Mutations in a nanobody designed against YgiN

The target was the quinol monooxygenase YgiN from Saccharothrix.

Target sequence: MSILVRVEVTVPEAQLDEFRELAEKLTTAIEDEPGTIRYRWFTGKDPSMFVLIEEFVDEDAALDHNRNCGALLEKIATVSTVTRNDVYGTLSDDIKRELESKQGKFTFAPLFD

Starting nanobody, numbered sequentially: QVQLQESGGGLVQAGGSLRLSCAASGTILSTVLTGWYRQAPGKERELVAGITSDGELTYADSVKSRFTISRDNAKNTVYLQMNSLKPEDTAVYYCAAFDADLFWTQYWGQGTQVTVSS

Modelled complex:
């Protein structure tokens, strides 16, 4: 079953241009990731808030994305703050336990097969 | 559990210097992005300086040439050397670490107050 991830971030006004550039680089970089199904950025009413929707074929694909894009993910973290992170799908017990120990992270298992 | 503990804040006169320290447990700082952020009253928290896992440095324009970030891997500690301090540098300074391997996980310290008097 695929893993869906919703990442909500806030970005200071002075760093919006750099954030957008890094987000675009991330979106380009995942083209090399066969296990990454979806990688889409969204904005809303609050111009400082952005949402990333990620979808991976499985948990291993999600971990592969983190390794492949590690340098870019580190850079974008310098210009953003994660305010909420939701992870949907079937996760290994170890990953689920670790995510649930963090503030602002929420895991959701499938309701239906 | 990741814990970040800041120290070294205080009151200093303009033109003076301070060195902030951030000691980490539960993560190895050479494997994650670490940075210093600050928040003045009524303002948004902003990045001051960052050091990537491979040692690449980033600075806010307002602190370039005055502040230096460094990492001591043996002590698992990140420092912020702040020279030529100005009253506008007055803020609570936070240490933060970012672990990309854990689905965009960020860890924050409790903060240390820096006050620069004229």
């Amino acid at each position: 079953m695929s893993i869906l991830v919703r990442v909500e971030v806030t970005v200071p006004e002075a760093q919006l241009d750099e954030f957008r550039e890094l987000a675009e680089k991330l979106t380009t970089a995942i083209e090399d990731e066969p296990g990454t199904i979806r990688y889409r950025w969204f904005t809303g009413k609050d111009p400082s808030m952005f949402v990333l929707i990620e979808e991976f074929v499985d948990e291993d694909a999600a971990l592969d994305h983190n390794r492949n894009c590690g340098a870019l993910l580190e850079k974008i973290a310098t210009v953003s703050t994660v305010t909420r992170n939701d992870v949907y799908g079937t996760l290994s017990d170890d990953i689920k336990r670790e995510l649930e120990s963090k503030q602002g992270k929420f895991t959701f298992a499938p309701l239906f097969d | 559990q990741v814990q970040l503990q800041e120290s070294g804040g205080g009151l200093v006169q303009a033109g003076g210097s301070l060195r902030l320290s951030c000691a980490a447990s539960g993560t190895i700082l050479s494997t994650v992005l670490t940075g210093w952020y600050r928040q003045a009253p009524g303002k948004e928290r902003e990045l001051v300086a960052g050091i990537t896992s491979d040692g690449e440095l980033t600075y806010a324009d307002s602190v370039k040439s005055r502040f230096t970030i460094s990492r001591d891997n043996a002590k698992n500690t990140v420092y912020l050397q702040m020279n030529s301090l100005k009253p506008e540098d007055t803020a609570v300074y936070y240490c933060a670490a970012f672990d990309a391997d854990l689905f965009w996980t960020q860890y924050w310290g409790q903060g240390t107050q820096v006050t620069v008097s004229s």

All structures and outcomes described here were predicted by computation, and none was measured.

Trial 1. D101->T/F103->H changed the binder's CDR3. D101 had grazed target L63, N66 and R67, while F103 lay against V5, A62, V87 and L99. The variant was a poorer predicted binder and could not be placed reliably. Polar histidine may suit those nonpolar neighbors badly, although either mutation could have been responsible.

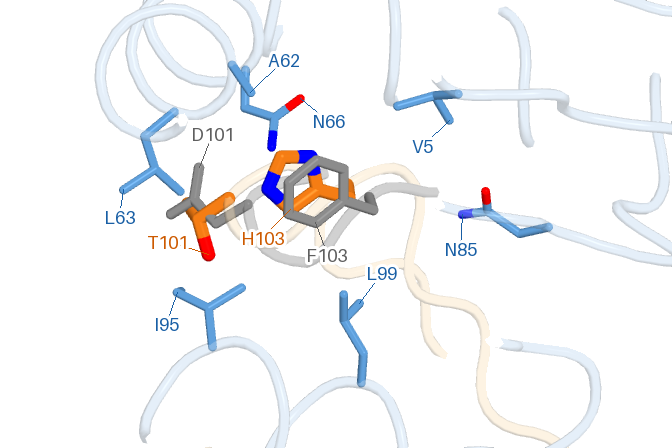
D101->T/F103->H near target V5, A62, N66 and L99, with old side chains gray, new ones orange and target residues blue. Here and below, any dashes link polar atoms that lie close in one sampled model; the text goes by what most predictions agree on, which may be fewer bonds.

Trial 2. L33->M replaced a CDR1 leucine resting on the target's helical E74, A77 and T78. Predicted binding was essentially unchanged, and the mutation was not kept. Methionine, similarly nonpolar, still covered E74 and T78, so the lost A77 contact appeared dispensable.

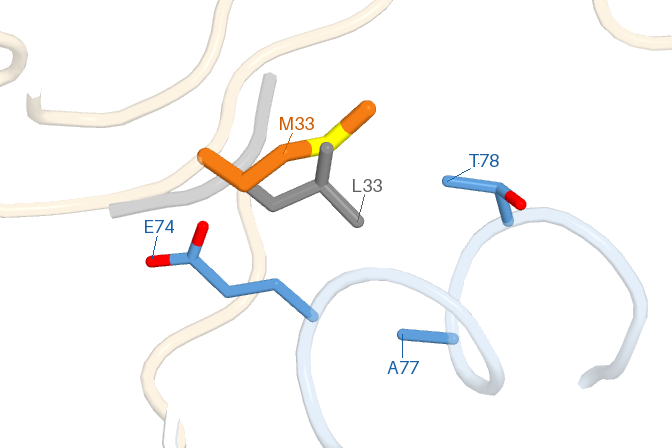
L33->M beside target E74, A77 and T78.

Trial 3. F98->E/D101->T altered CDR3, where F98 touched target L73, E74 and A77 and D101 lay near N66. The result was a poorer predicted binder with no dependable pose. A carboxylate beside E74 could be repelled, but D101->T, shared with trial 1, remained another suspect.

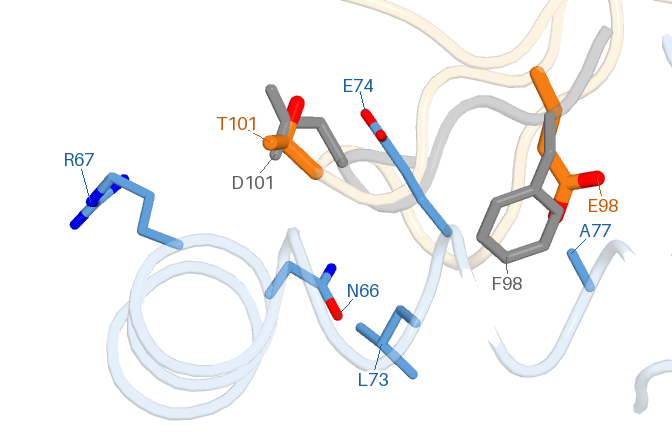
F98->E/D101->T near target N66, L73, E74 and A77.

Trial 4. S53->E replaced a CDR2 serine that hydrogen-bonded to target E74 through both backbone and side chain. This gave a poorer predicted binder whose placement was uncertain. Glutamate probably removed a well-placed hydroxyl and brought like charges together.

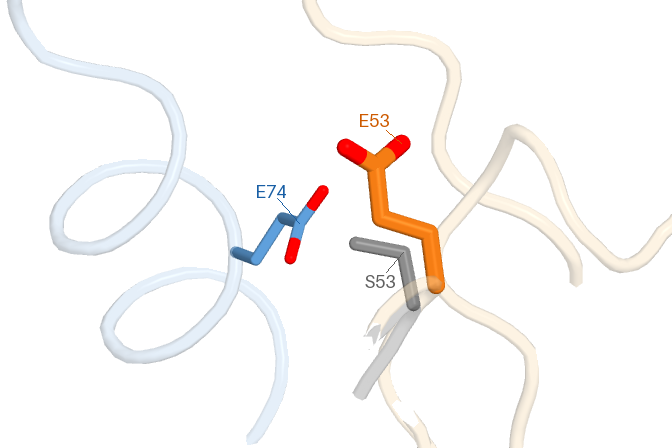
S53->E beside target E74.

Trial 5. T58->K changed a CDR2 residue with no lasting contact with the target. The variant was a much better predicted binder and became the reference. K58 formed a salt bridge with target E18 and both hydrogen-bonded to and leaned on T78, while binder F103 gained contact with target I95. Lysine's length and charge likely reached partners unavailable to threonine.

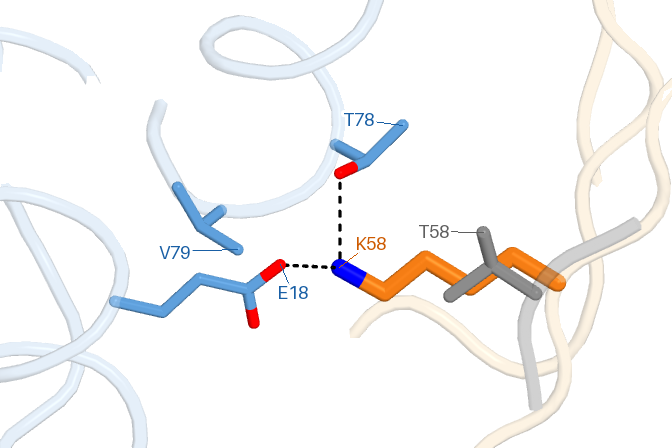
T58->K near target E18, T78 and V79.

Trial 6. S53->F put an aromatic ring in place of the serine bonded to target E74. It produced a much poorer predicted binder, and the reference stood. No convincing pose emerged. Together with trial 4, this suggested a position needing a small hydrogen-bond donor.

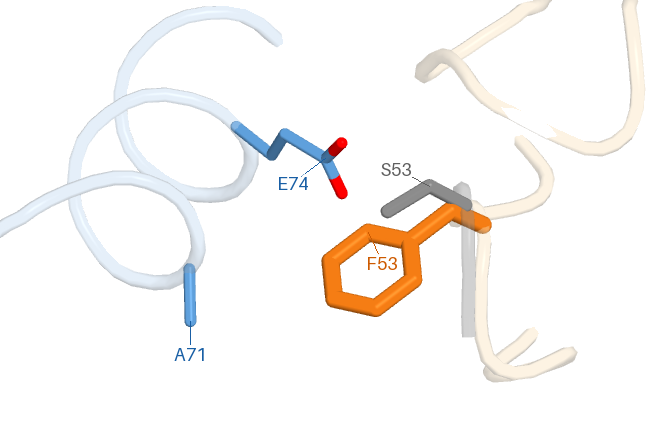
S53->F near target A71 and E74.

Trial 7. L33->Q/W104->K replaced the leucine on target E74, A77 and T78 and a CDR3 tryptophan nestled among target V7, L52, L73, I76 and V82. The pair made a poorer predicted binder. Q33 retained E74 and T78. K104 formed a salt bridge with E54 and a backbone hydrogen bond to K105, but lost L52, I76 and V82. Placing a charge in this hydrophobic pocket was a plausible cost, though Q33 may have contributed.

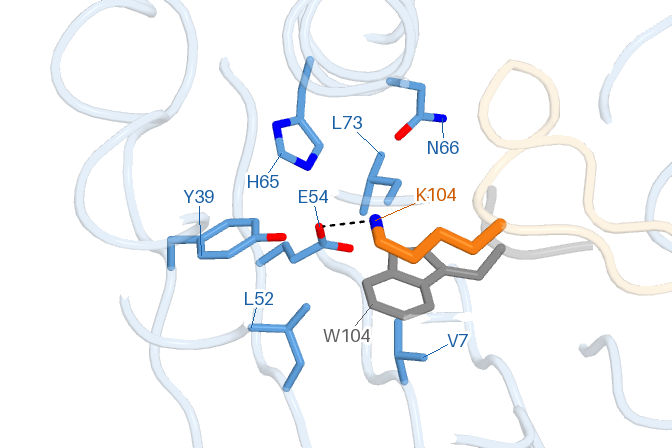
W104->K among target V7, L52, E54 and L73.

Trial 8. F98->Q/A100->N changed CDR3 residues that both touched target L73, with F98 also covering E74 and A77. The variant was neither a better nor a poorer predicted binder and was set aside. Q98 hydrogen-bonded to the L73 backbone and stayed against E74, whereas N100 only brushed N66. Binder D99 paired with target K102 but also approached the like-charged E98. New polar contacts may have offset the lost packing.

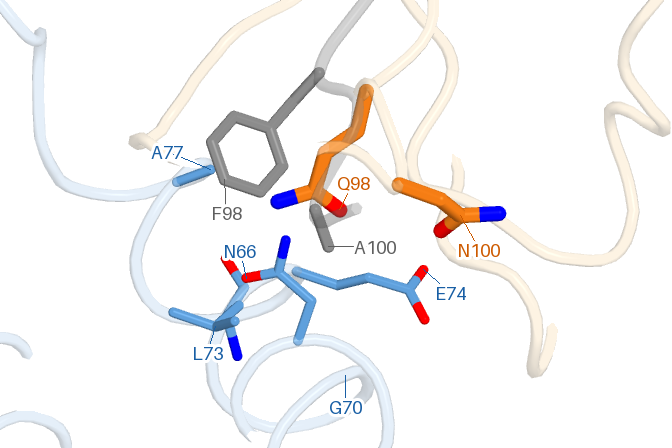
F98->Q/A100->N near target N66, L73, E74 and A77.

Trial 9. V32->I/T105->N altered a CDR1 valine at the edge of target E74 and a CDR3 threonine lying against target K102 and K105. This was a much poorer predicted binder. I32 remained peripheral, N105 lost K102, and binder F103 picked up target I3. Losing K102 may have mattered, but these modest changes did not explain so large a drop.

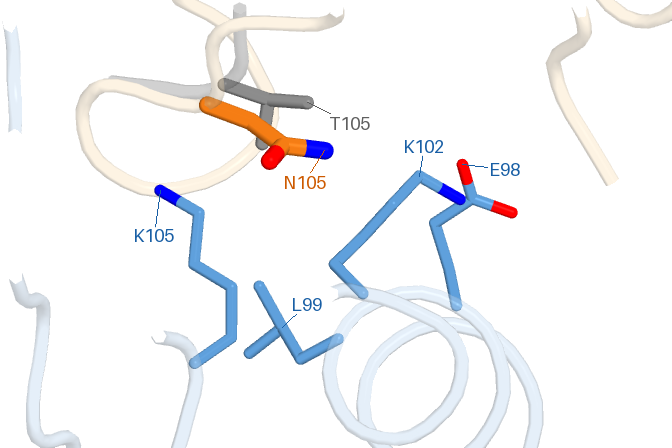
T105->N near target E98, L99, K102 and K105.

Trial 10. F98->I exchanged the ring on target L73, E74 and A77 for a branched aliphatic side chain. A much poorer predicted binder resulted, with no trustworthy pose. Since glutamine had been tolerated in trial 8, the likely problem was isoleucine's shape, which branches close to the backbone.

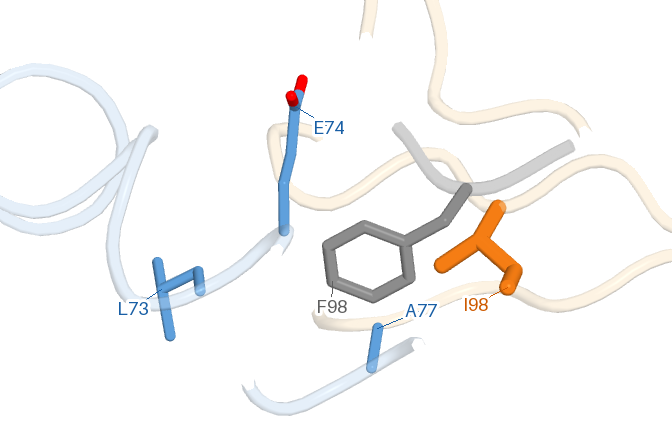
F98->I beside target L73, E74 and A77.

Trial 11. L33->M/T52->F combined the mutation from trial 2 with one in CDR2, where T52 had scarcely reached target E74. The variant was a better predicted binder and became the reference. M33 again touched E74 and T78, F52 spread across E74, K75 and T78, and binder W104 gained target W41. Because L33->M alone had been neutral in the starting design, the ring's added coverage of the helix was the likelier cause.

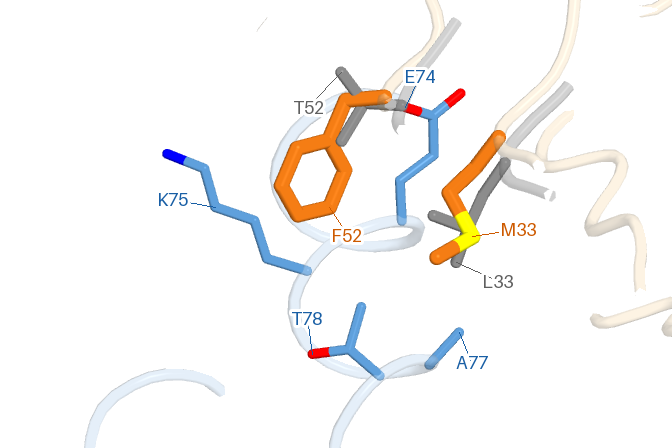
L33->M/T52->F near target E74, K75, A77 and T78.

Trial 12. A100->S/W104->L changed the alanine against target G70 and L73 and the tryptophan in the hydrophobic pocket. Predicted binding stayed about level, and neither mutation was retained. S100 kept L73 and made a backbone hydrogen bond to N66, while L104 touched A77 and V82 and left most of the pocket. Gains elsewhere, including a salt bridge from binder E56 to target K75, may have compensated. Unlike lysine, leucine also brought no charge.

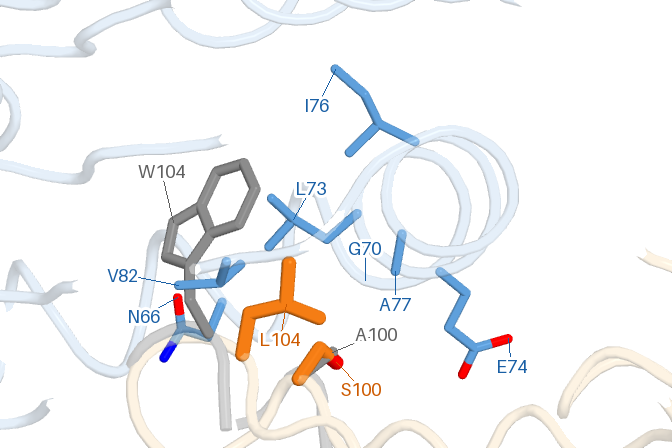
A100->S/W104->L near target N66, L73, A77 and V82.

Trial 13. D101->S/T105->V replaced the aspartate whose backbone now bonded to target N66 and the threonine against target K102 and K105. The variant was a comparable predicted binder and was not adopted. S101 preserved the backbone bond, which apparently needed no acidic side chain. V105, shaped like threonine, gave up K105 but held K102, the contact asparagine had lost.

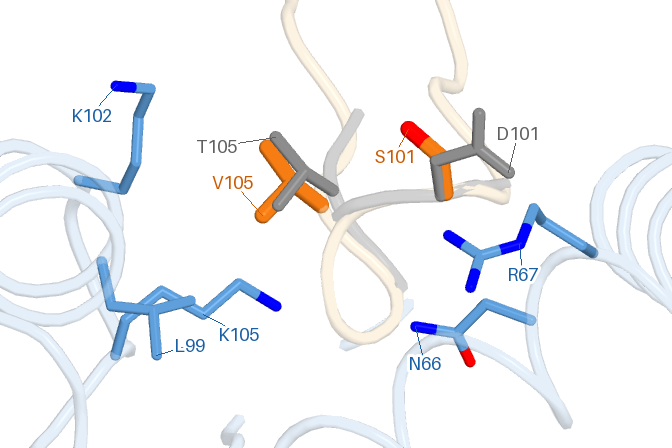
D101->S/T105->V near target N66, K102 and K105.

Trial 14. Y107->F removed the hydroxyl from a CDR3 tyrosine resting on target K102, in a loop. This made no appreciable difference to predicted binding, and the reference was retained. F107 kept the contact, suggesting that the ring was sufficient.

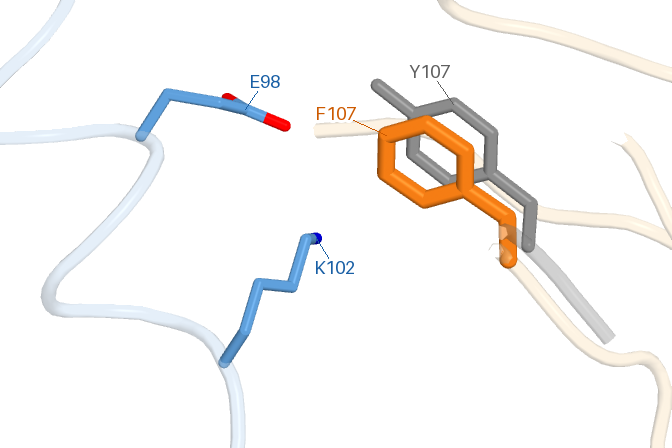
Y107->F near target E98 and K102.

Trial 15. K58->R/F103->P replaced the lysine engaging target E18 and T78 and the phenylalanine among target V5, A62, L63, I95 and L99. The combination was a poorer predicted binder. R58 kept the E18 salt bridge but lost T78. P103 touched only N66, forfeiting the nonpolar contacts and backbone hydrogen bonds to N85 and K105. Proline's small size and lack of a backbone NH offered an explanation, although the two mutations were not separated.

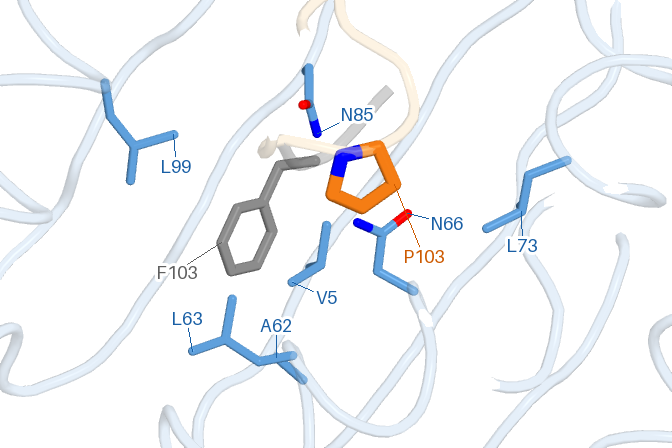
F103->P near target V5, A62, N66, N85 and L99.

Trial 16. T31->R/V32->L changed CDR1, where T31 had no persistent target contact and V32 just reached target E74. The variant was a better predicted binder and became the reference. Neither new residue touched the target consistently, so contacts did not account for the gain.

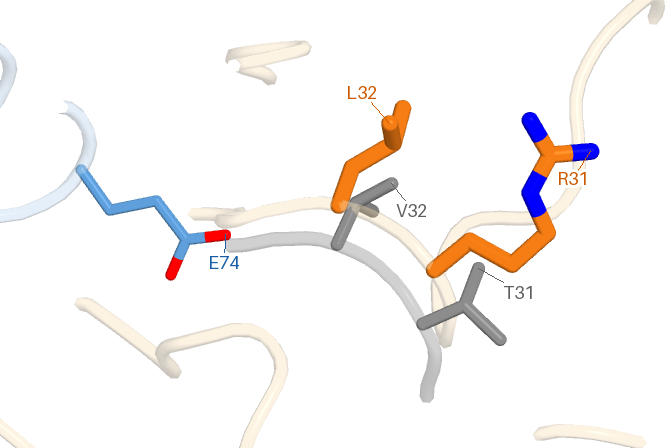
T31->R/V32->L near target E74.

The best design carried T31->R/V32->L/L33->M/T52->F/T58->K. It was a much better predicted binder than the start, with a confidently modelled interface.

Final sequence: QVQLQESGGGLVQAGGSLRLSCAASGTILSRLMTGWYRQAPGKERELVAGIFSDGELKYADSVKSRFTISRDNAKNTVYLQMNSLKPEDTAVYYCAAFDADLFWTQYWGQGTQVTVSS

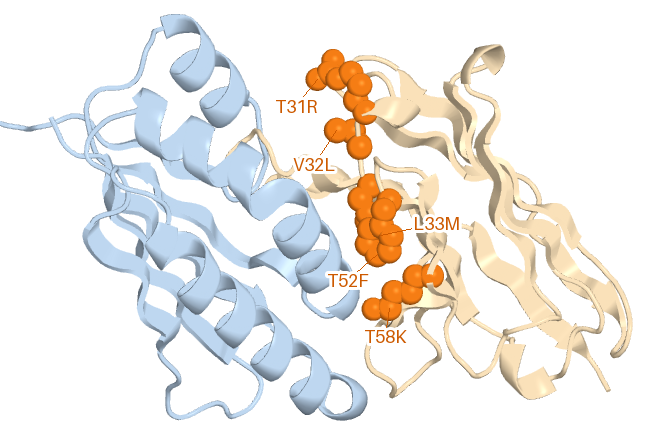
The final complex, with the target pale blue, the binder pale orange and side chains differing from the start as orange spheres.

Overall, the predictions favored covering the target helix from L73 to T78 with binder M33, F52 and F98, keeping a small hydrogen-bond donor at binder position 53 for target E74, and extending a lysine from position 58 to target E18 and T78. In CDR3, they favored hydrophobic side chains reaching the target's strands: F103 against V5 and V87, and W104 among V7, W41, L52 and V82, although leucine was tolerated at 104 in one pair. A threonine or valine at binder position 105 and an aromatic ring at 107 suited target K102.

The predictions argued against glutamate or phenylalanine at binder position 53 and isoleucine at 98. Less certainly, because these were tested only in pairs, they disfavored glutamate at 98, threonine at 101, histidine or proline at 103, lysine at 104 and asparagine at 105.